# Substitutions in a minibinder against a bacterial toxin

The target is a bacterial toxin, possibly a single domain of it.

Target sequence: MKPFRWSPEKNEIVKAERGMSFERIVVSIEAGGLLDILAHSNQAKYPGQRVLVVACDSYVYLVPFVEEEDYFFLKTVIPSRKATRDYLDQGETDAEK

Starting binder: MSSYERMFEEFEREFERLPEDDFNAKIEAFDNVMSMGFREYLRRLRAGEDRDRVEREYLRFTDRIEDLFDRWFYRRMRELRRLRRELQ

Computed backbone of the complex, before any changes:
């Protein structure tokens, strides 16, 4: 498998803003936390738009990435309430707002 | 108008203007405005504003941004194709 790479500057930003790092994302993937890999349905128009769906600390993160010749480049880390519900919270339990 | 109100309005206009099916453009716009909001949060704390108020306004701002992004992403989630490809 190709190694993961990222911008060190972006990594510091996501650590400070979101309490998450690309290192923790990769550790979660290696520990079986990769839930899905999503690709744009219009592959003819957007063949390079793909997103990793990663579980970490009971929450789900969207990690857009680009496949390069020698590595996967991770662009950012986005926490998602809707993905957490869809992938981790399977019940029809109603939580107010 | 507060700085967060201006940031949200500018983001909303830009987000609406971007192609609805350009996933990377939408994600980049979201990522940029979240960073702008965080820098404003730090600036206000450094300027000595009341910590509880600054934090409350920042969290309200990020919640509004995330709601707008999540509504768009949820609509487009139905158009994404799952790949069963392992990365290994």
């Amino acid at each position: 498998m190709k190694p993961f790479r990222w911008s060190p500057e972006k990594n510091e930003i996501v650590k400070a803003e979101r309490g998450m790092s690309f290192e923790r994302i990769v550790v979660s993937i290696e520990a079986g936390g990769l839930l899905d890999i999503l690709a744009h349905s219009n592959q003819a128009k957007y063949p390079g738009q793909r997103v990793l769906v990663v579980a970490c600390d009971s929450y789900v993160y969207l990690v857009p990435f680009v496949e390069e010749e020698d590595y996967f480049f991770l662009k950012t880390v986005i926490p998602s309430r809707k993905a957490t519900r869809d992938y981790l919270d399977q019940g029809e339990t109603d939580a107010e707002k | 108008m507060s700085s967060y109100e201006r940031m949200f309005e500018e983001f909303e206009r830009e987000f609406e203007r971007l192609p609805e099916d350009d996933f990377n453009a939408k994600i980049e716009a979201f990522d940029n405005v979240m960073s702008m909001g965080f820098r404003e949060y730090l600036r206000r704390l450094r300027a000595g504003e009341d910590r509880d108020r600054v934090e409350r306004e920042y969290l309200r701002f990020t919640d509004r941004i995330e709601d707008l992004f999540d509504r768009w992403f949820y609509r487009r989630m139905r158009e994404l194709r799952r790949l069963r490809r392992e990365l290994q």

Every structure here, and every gain, loss or tie, is a computed estimate rather than a measurement.

## 1. Positions 23 and 74

Q: With the starting binder as the baseline, would isoleucine in place of Phe23 and histidine in place of Tyr74 be predicted to mature affinity?

A: Yes, predicted affinity rises, and this variant becomes the baseline. Phe23, in the binder's second helix, lies against the target's His40 and Val51. The smaller Ile23 keeps His40, gives up Val51 and forms a backbone hydrogen bond with target Gln49. In the third helix, His74 rests on target Lys82 as the tyrosine does. Binder Asp31, Met34 and Phe69 also gain contacts, so the helices may sit more snugly, though neither substitution can be credited alone.

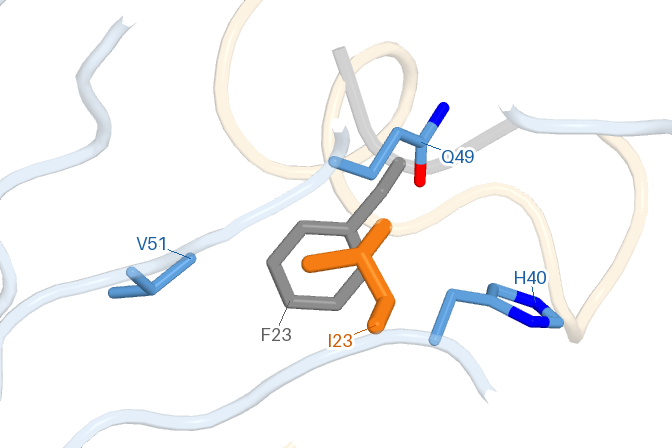
Isoleucine in place of Phe23 near target His40, Gln49 and Val51, with the old side chain gray, the new one orange and target residues blue. In every panel, a dashed line is a polar contact in that particular model; only those that persist from model to model count as bonds in the text.

## 2. Positions 30, 81 and 84

Q: Is a variant with tyrosine in place of Phe30, glutamine in place of Arg81 and glutamate in place of Arg84 expected to retain less affinity than the baseline?

A: Yes, it is expected to retain less, and the baseline stands. Tyr30 keeps the contact with target Ile78, and Gln81, in the binder's tail, gains a hydrogen bond to target Tyr87. However, Glu84 loses the arginine's salt bridge to target Asp36. Putting a negative charge near that aspartate is the likeliest cost.

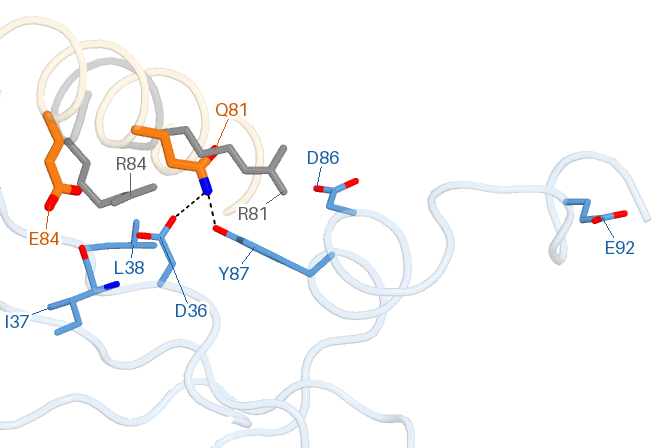
Glutamine in place of Arg81 and glutamate in place of Arg84, with target Asp36, Ile37 and Tyr87.

## 3. Positions 66, 80 and 83

Q: Do methionine in place of Glu66, methionine in place of Leu80 and alanine in place of Leu83 improve predicted binding?

A: No, predicted binding is about the same, and none is kept. Position 66 trades a salt bridge with target Arg81 for packing against Pro79. Met80 touches target Ala39 as well as Leu38, while Ala83 leaves target Ser41 and makes a backbone hydrogen bond with Ile37. These gains and losses may cancel.

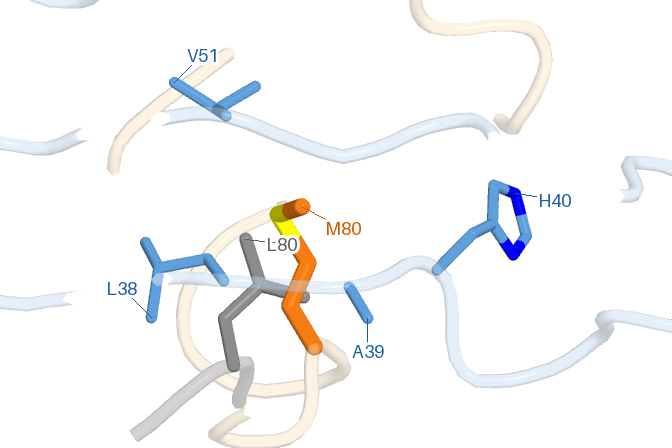
Methionine in place of Leu80, with target Leu38, Ala39, His40 and Val51.

## 4. Positions 21 and 73

Q: Would methionine in place of Asp21 and methionine in place of Phe73 help or hurt the modelled interaction?

A: They hurt it badly, leaving no reliable placement on the target, and both are dropped. In the baseline, loop residue Asp21 forms a salt bridge with target Lys45 and hydrogen bonds with His40 and Tyr46. Phe73 lies against target Leu62 and Ala83. Methionine supplies neither the charge of the first nor the flat ring of the second, so either loss could matter.

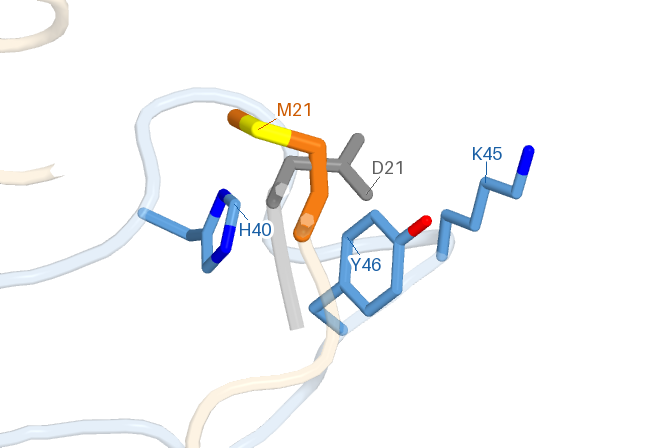
Methionine in place of Asp21, with target His40, Lys45 and Tyr46.

## 5. Positions 23, 66 and 73

Q: Do leucine in place of Ile23, aspartate in place of Glu66 and methionine in place of Phe73 undermine the baseline's predicted binding?

A: Yes, they weaken it in the prediction and are not kept. Leu23 loses target His40, the shorter Asp66 loses the salt bridge to target Arg81, and Met73 holds Leu62 but not Ala83. Because the binder still finds a pose with Met73, the Asp21 substitution looks the likelier cause of the collapse in variant 4.

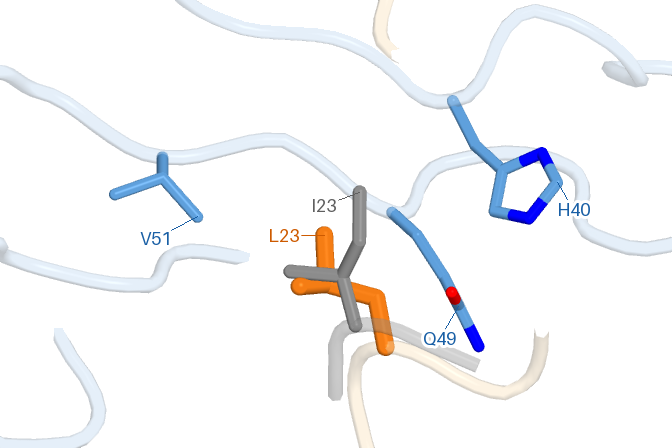
Leucine in place of Ile23, with target His40, Gln49 and Val51.

## 6. Positions 31 and 63

Q: Is a variant with histidine in place of Asp31 and glutamine in place of Asp63 predicted to be worse at binding?

A: Yes, it is predicted to be far worse, with no trustworthy pose, so the baseline stays. Asp31 pairs with the target's Lys10 and Arg18 and hydrogen-bonds to Thr76, while Asp63 pairs with target Arg81. Both substitutions remove a negative charge facing basic residues, which probably explains the result without showing which matters more.

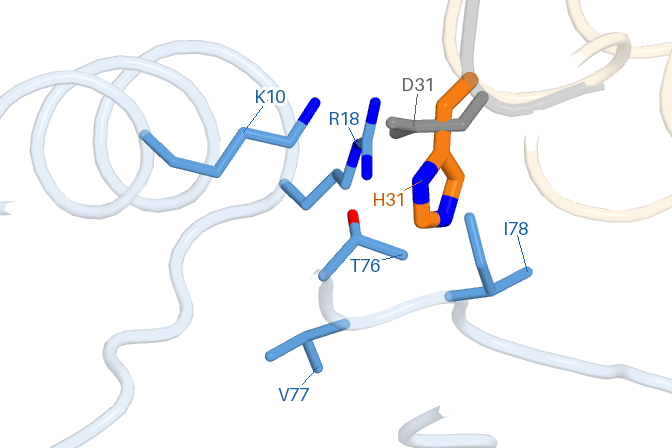
Histidine in place of Asp31, laid onto the earlier design's pose, with target Lys10, Arg18 and Thr76.

## 7. Positions 81 and 83

Q: Would proline in place of Arg81 and phenylalanine in place of Leu83 count as affinity-maturing in the prediction?

A: No, they erode predicted affinity and are set aside. Arg81 only grazes the target, whereas Pro81 sits against target Ser41. Phe83 moves from Ser41 to Ala39 and makes a backbone hydrogen bond with target Ile37. Binder Asp31, Met34 and Phe69 lose contacts, but they also do so in variant 3 without a net penalty, so the contacts leave this result unexplained.

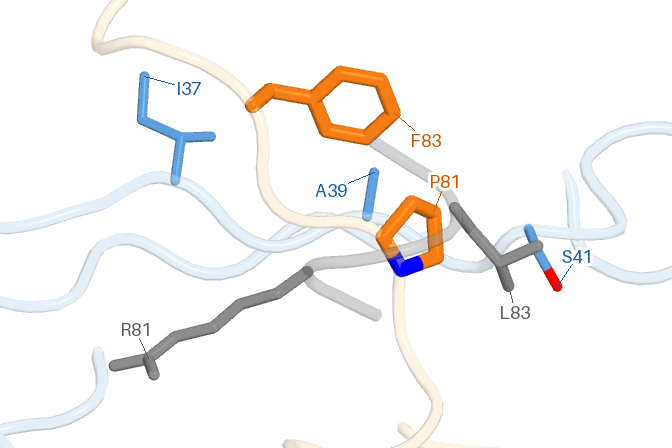
Proline in place of Arg81 and phenylalanine in place of Leu83, with the old binder laid onto the new pose beside target Ile37, Ala39 and Ser41.

## 8. Positions 23 and 30

Q: Does a variant with tyrosine in place of Ile23 and isoleucine in place of Phe30 retain less predicted affinity?

A: Yes, it retains less in the prediction, and the baseline is unchanged. Tyr23 still meets target His40 and Gln49, and Ile30 still meets Ile78. The visible loss is the salt bridge between binder Asp21 and target Lys45. The bulkier tyrosine may nudge the neighboring loop, or isoleucine may cover Ile78 less well than a ring.

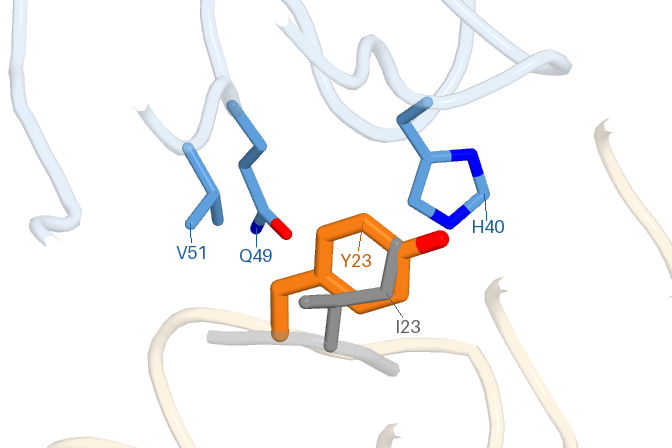
Tyrosine in place of Ile23, with target His40, Gln49 and Val51.

## 9. Positions 24 and 80

Q: Do aspartate in place of Asn24 and methionine in place of Leu80 represent an improvement in predicted binding?

A: Yes, they are a predicted improvement, and both enter the baseline. Asp24 gives up a backbone hydrogen bond to target Gln49, but its new charge forms a salt bridge with Lys75. The flexible Met80 again spans target Leu38 and Ala39. Binder Asp70 gains hydrogen bonds to the backbone of target Arg81 and Lys82, while Glu66 loses its salt bridge. Met80 also appears in the neutral variant 3, which hints that Asp24 contributes, though neither is tested alone.

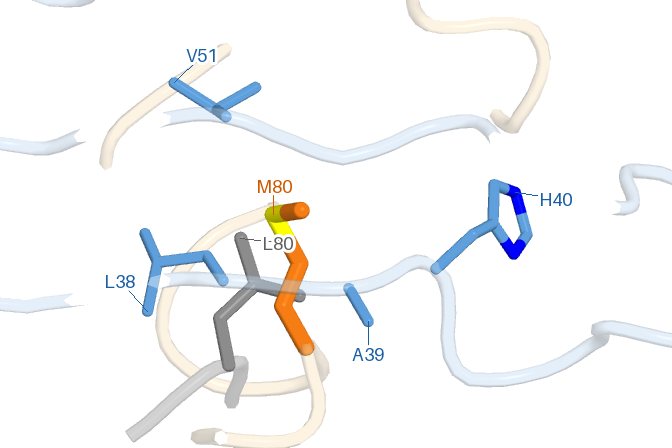
Methionine in place of Leu80, with target Leu38, Ala39, His40 and Val51.

## 10. Positions 23, 27 and 58

Q: Would phenylalanine in place of Ile23, asparagine in place of Ile27 and valine in place of Tyr58 help or hurt predicted binding?

A: They hurt predicted binding severely, and none is kept. Phe23 shifts from target His40 to Gln49 and Val51, and Val58 loses the tyrosine's slight touch on target Glu17. Asn27 still lies against target Pro64 and Ile78, but a polar amide probably suits that nonpolar patch poorly. Binder Phe73, Met77 and Leu87 also shed hydrophobic contacts.

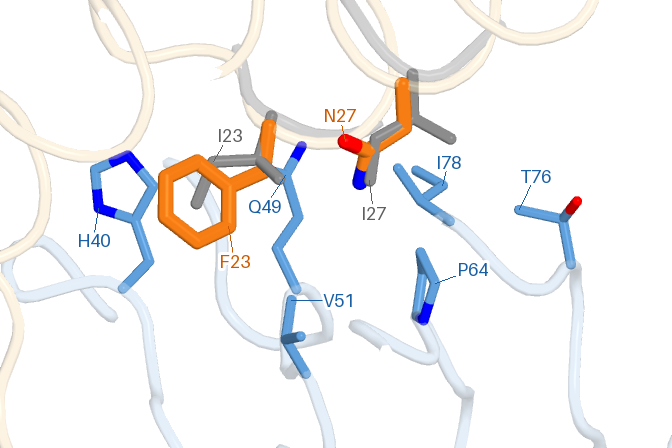
Phenylalanine in place of Ile23 and asparagine in place of Ile27, with target His40, Val51, Pro64 and Ile78.

## 11. Positions 79 and 83

Q: Do alanine in place of Glu79 and alanine in place of Leu83 undermine the modelled interaction?

A: Yes, they undermine it, and the baseline holds. Glu79 only brushes target Ser41, and Ala79 makes no lasting contact. In this baseline, Leu83 rests on target Ile37 and Ala39. Alanine keeps the backbone hydrogen bond to Ile37 but loses that packing, and binder Phe73 loses target Leu38 and Val51. Ala83 may cost more here than in variant 3 because the leucine now has a hydrophobic seat.

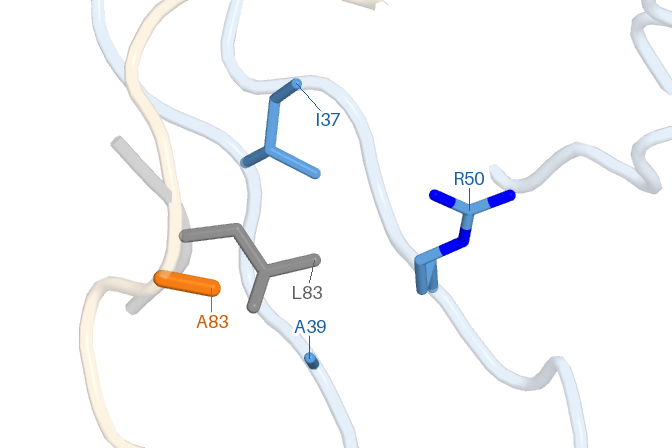
Alanine in place of Leu83, with target Ile37, Ala39 and Arg50.

## 12. Positions 27, 66 and 85

Q: Is a variant with valine in place of Ile27, asparagine in place of Glu66 and serine in place of Arg85 expected to bind worse?

A: No, it is expected to bind better, and all three carry forward. Val27 stays nonpolar against target Pro64, although it no longer reaches Ile78. Glu66 only skims target Pro79, whereas Asn66 packs against it and hydrogen-bonds to target Glu17, which a glutamate would tend to repel. Ser85 gives up a marginal touch on target Ile37. Binder Arg82 gains contact with target Asp36, and Asp63 loses its salt bridge. Asn66 is a plausible, though unproven, source of the gain.

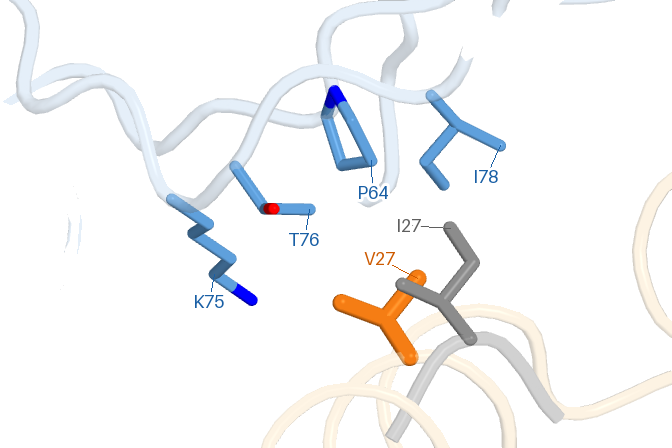
Valine in place of Ile27, with target Pro64, Thr76 and Ile78.

## 13. Positions 58 and 71

Q: Would glutamine in place of Tyr58 and lysine in place of Arg71 be expected to mature affinity?

A: No, predicted affinity stays roughly flat, and neither is adopted. Gln58 loses the ring's contact with target Ala16 and only grazes Glu17. Lys71 lies along target Lys82 just as the arginine does. Both positions seem to tolerate some change.

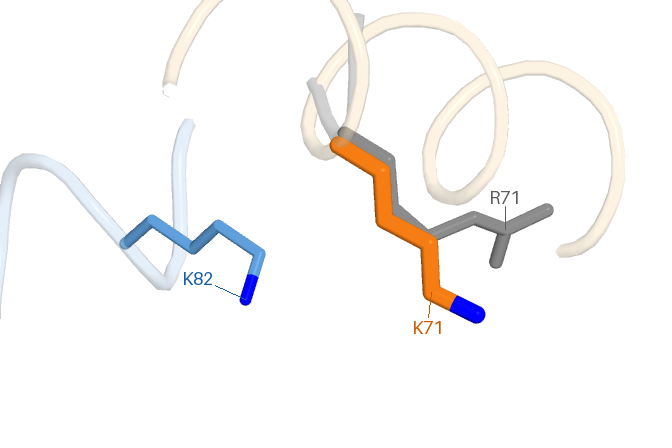
Lysine in place of Arg71, with target Lys82.

## 14. Positions 70 and 81

Q: Is a variant with asparagine in place of Asp70 and glutamine in place of Arg81 predicted to retain less affinity?

A: Yes, far less by prediction, with no dependable pose, and it is discarded. Asp70 hydrogen-bonds to target Ser80 and the backbone of target Arg81 and Lys82. Asparagine has a similar shape but lacks the charge and swaps an acceptor oxygen for a donor group. Binder Arg81 touches target Ser41 and bonds to Ala39 through its backbone, which glutamine could also do. Since Gln81 permits a pose in variant 2, suspicion falls on Asn70.

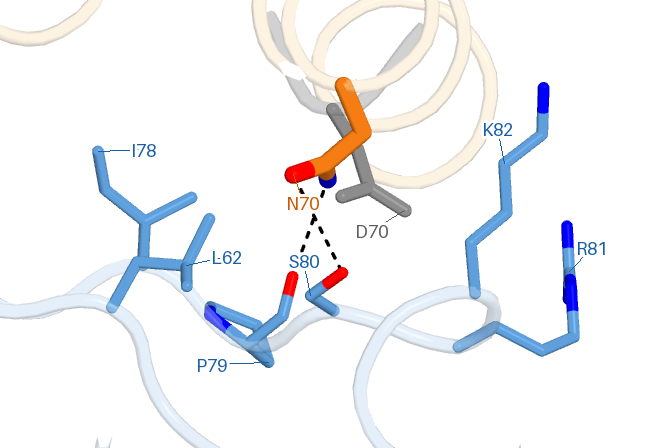
Asparagine in place of Asp70, with target Ser80, Arg81 and Lys82.

## 15. Positions 70, 74 and 87

Q: Do glutamine in place of Asp70, arginine in place of His74 and methionine in place of Leu87 improve modelled binding?

A: No, they are a large predicted regression, with no convincing placement, and none is kept. Position 70 again loses its charge. His74 hydrogen-bonds to target Asp86 and rests on Lys82, which an arginine might repel. Leu87 fits among target Leu34, Ile37, Leu52 and Phe72. Any of the three could contribute, although the result echoes variant 14.

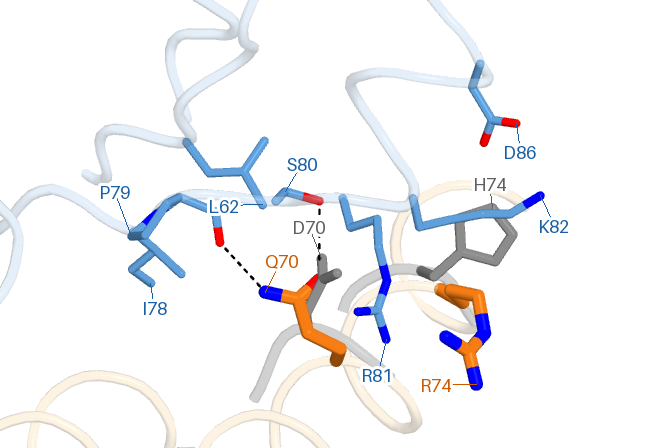
Glutamine in place of Asp70 and arginine in place of His74, with target Ser80, Arg81, Lys82 and Asp86.

## 16. Positions 30 and 38

Q: Would tyrosine in place of Phe30 and tyrosine in place of Phe38 help or hurt the predicted interaction?

A: They help the predicted interaction, and both join the baseline. Like the phenylalanines, Tyr30 covers target Thr76 and Ile78, and Tyr38 covers Glu12, Ile13 and Ala16. The hydroxyls may suit these partly polar surroundings, but the unchanged contacts do not explain the gain. The result does suggest that Tyr30 is not the problem in variant 2.

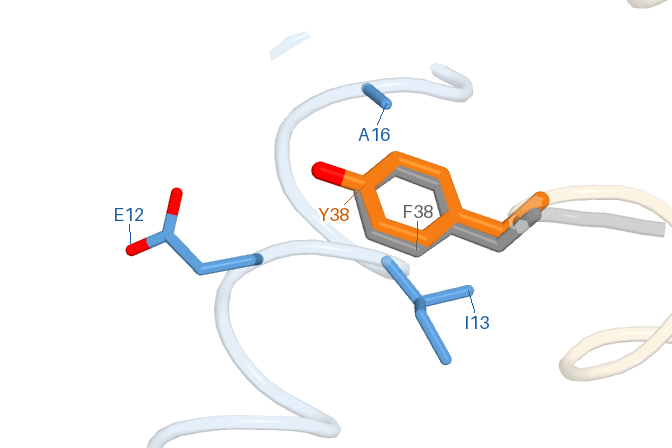
Tyrosine in place of Phe38, with target Glu12, Ile13 and Ala16.

## 17. Positions 70 and 87

Q: Do glutamate in place of Asp70 and asparagine in place of Leu87 undermine the baseline's predicted binding?

A: Yes, they greatly weaken predicted binding, and both are dropped. The longer Glu70 keeps the charge and the hydrogen bonds to target Ser80 and Arg81, but misses the backbone of Lys82. Polar Asn87 abandons the hydrophobic pocket formed by target Phe4, Leu34, Ile37, Leu52 and Phe72, which may be the larger loss. Binder Tyr30 and Tyr38 also lose some of their packing.

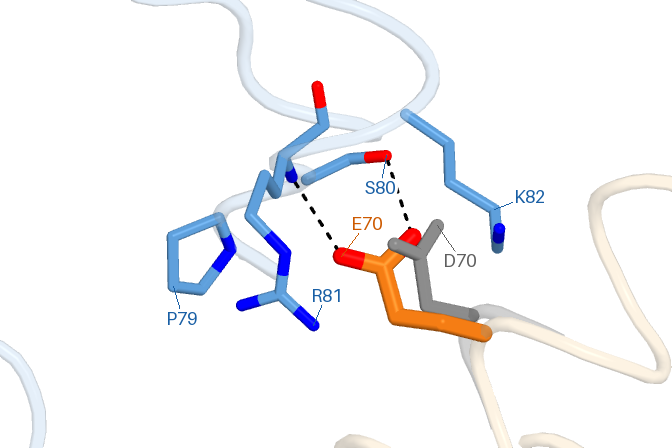
Glutamate in place of Asp70, with target Pro79, Ser80, Arg81 and Lys82.

## What this target wants from a binder

The best design is variant 16, which has a confidently modelled interface and is predicted to bind far better than the start. It carries Ile23, Asp24, Val27, Tyr30, Tyr38, Asn66, His74, Met80 and Ser85.

Final binder: MSSYERMFEEFEREFERLPEDDIDAKVEAYDNVMSMGYREYLRRLRAGEDRDRVEREYLRFTDRINDLFDRWFHRRMREMRRLRSELQ

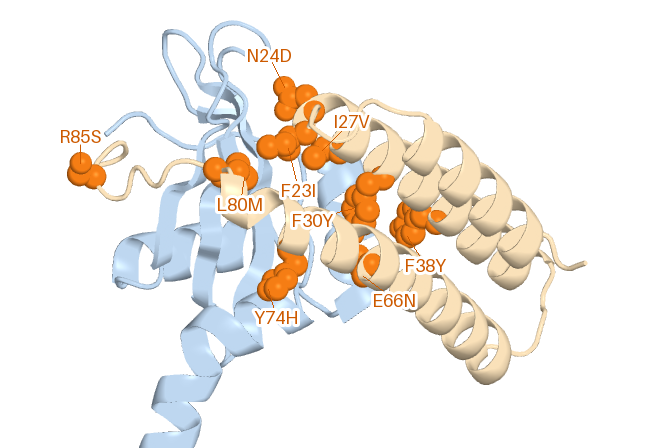
The whole final complex, with the target pale blue, the binder pale orange and side chains that differ from the start as orange spheres.

Substitutions always come in groups here, so each preference is an inference. The predictions favor aspartate at binder position 70, against the target's Ser80 to Lys82, and at 21, 24 and 31, facing target Tyr46, Lys75 and Lys10 respectively. They also favor arginine at 84 beside target Asp36, neutral asparagine at 66 near Glu17, and histidine at 74 near Asp86.

For packing, they favor isoleucine at 23 against target His40, a compact nonpolar residue at 27 against Pro64, and tyrosines at 30 and 38. Phe73, Met80 and Leu83 cover the target strand running from Ile37 to Ala39, and Leu87 fills the neighboring hydrophobic pocket.

The predictions argue against removing the charge at 21, 31 or 70, reversing it at 84, trimming a well-seated Leu83, or placing polar side chains at 27 or 87.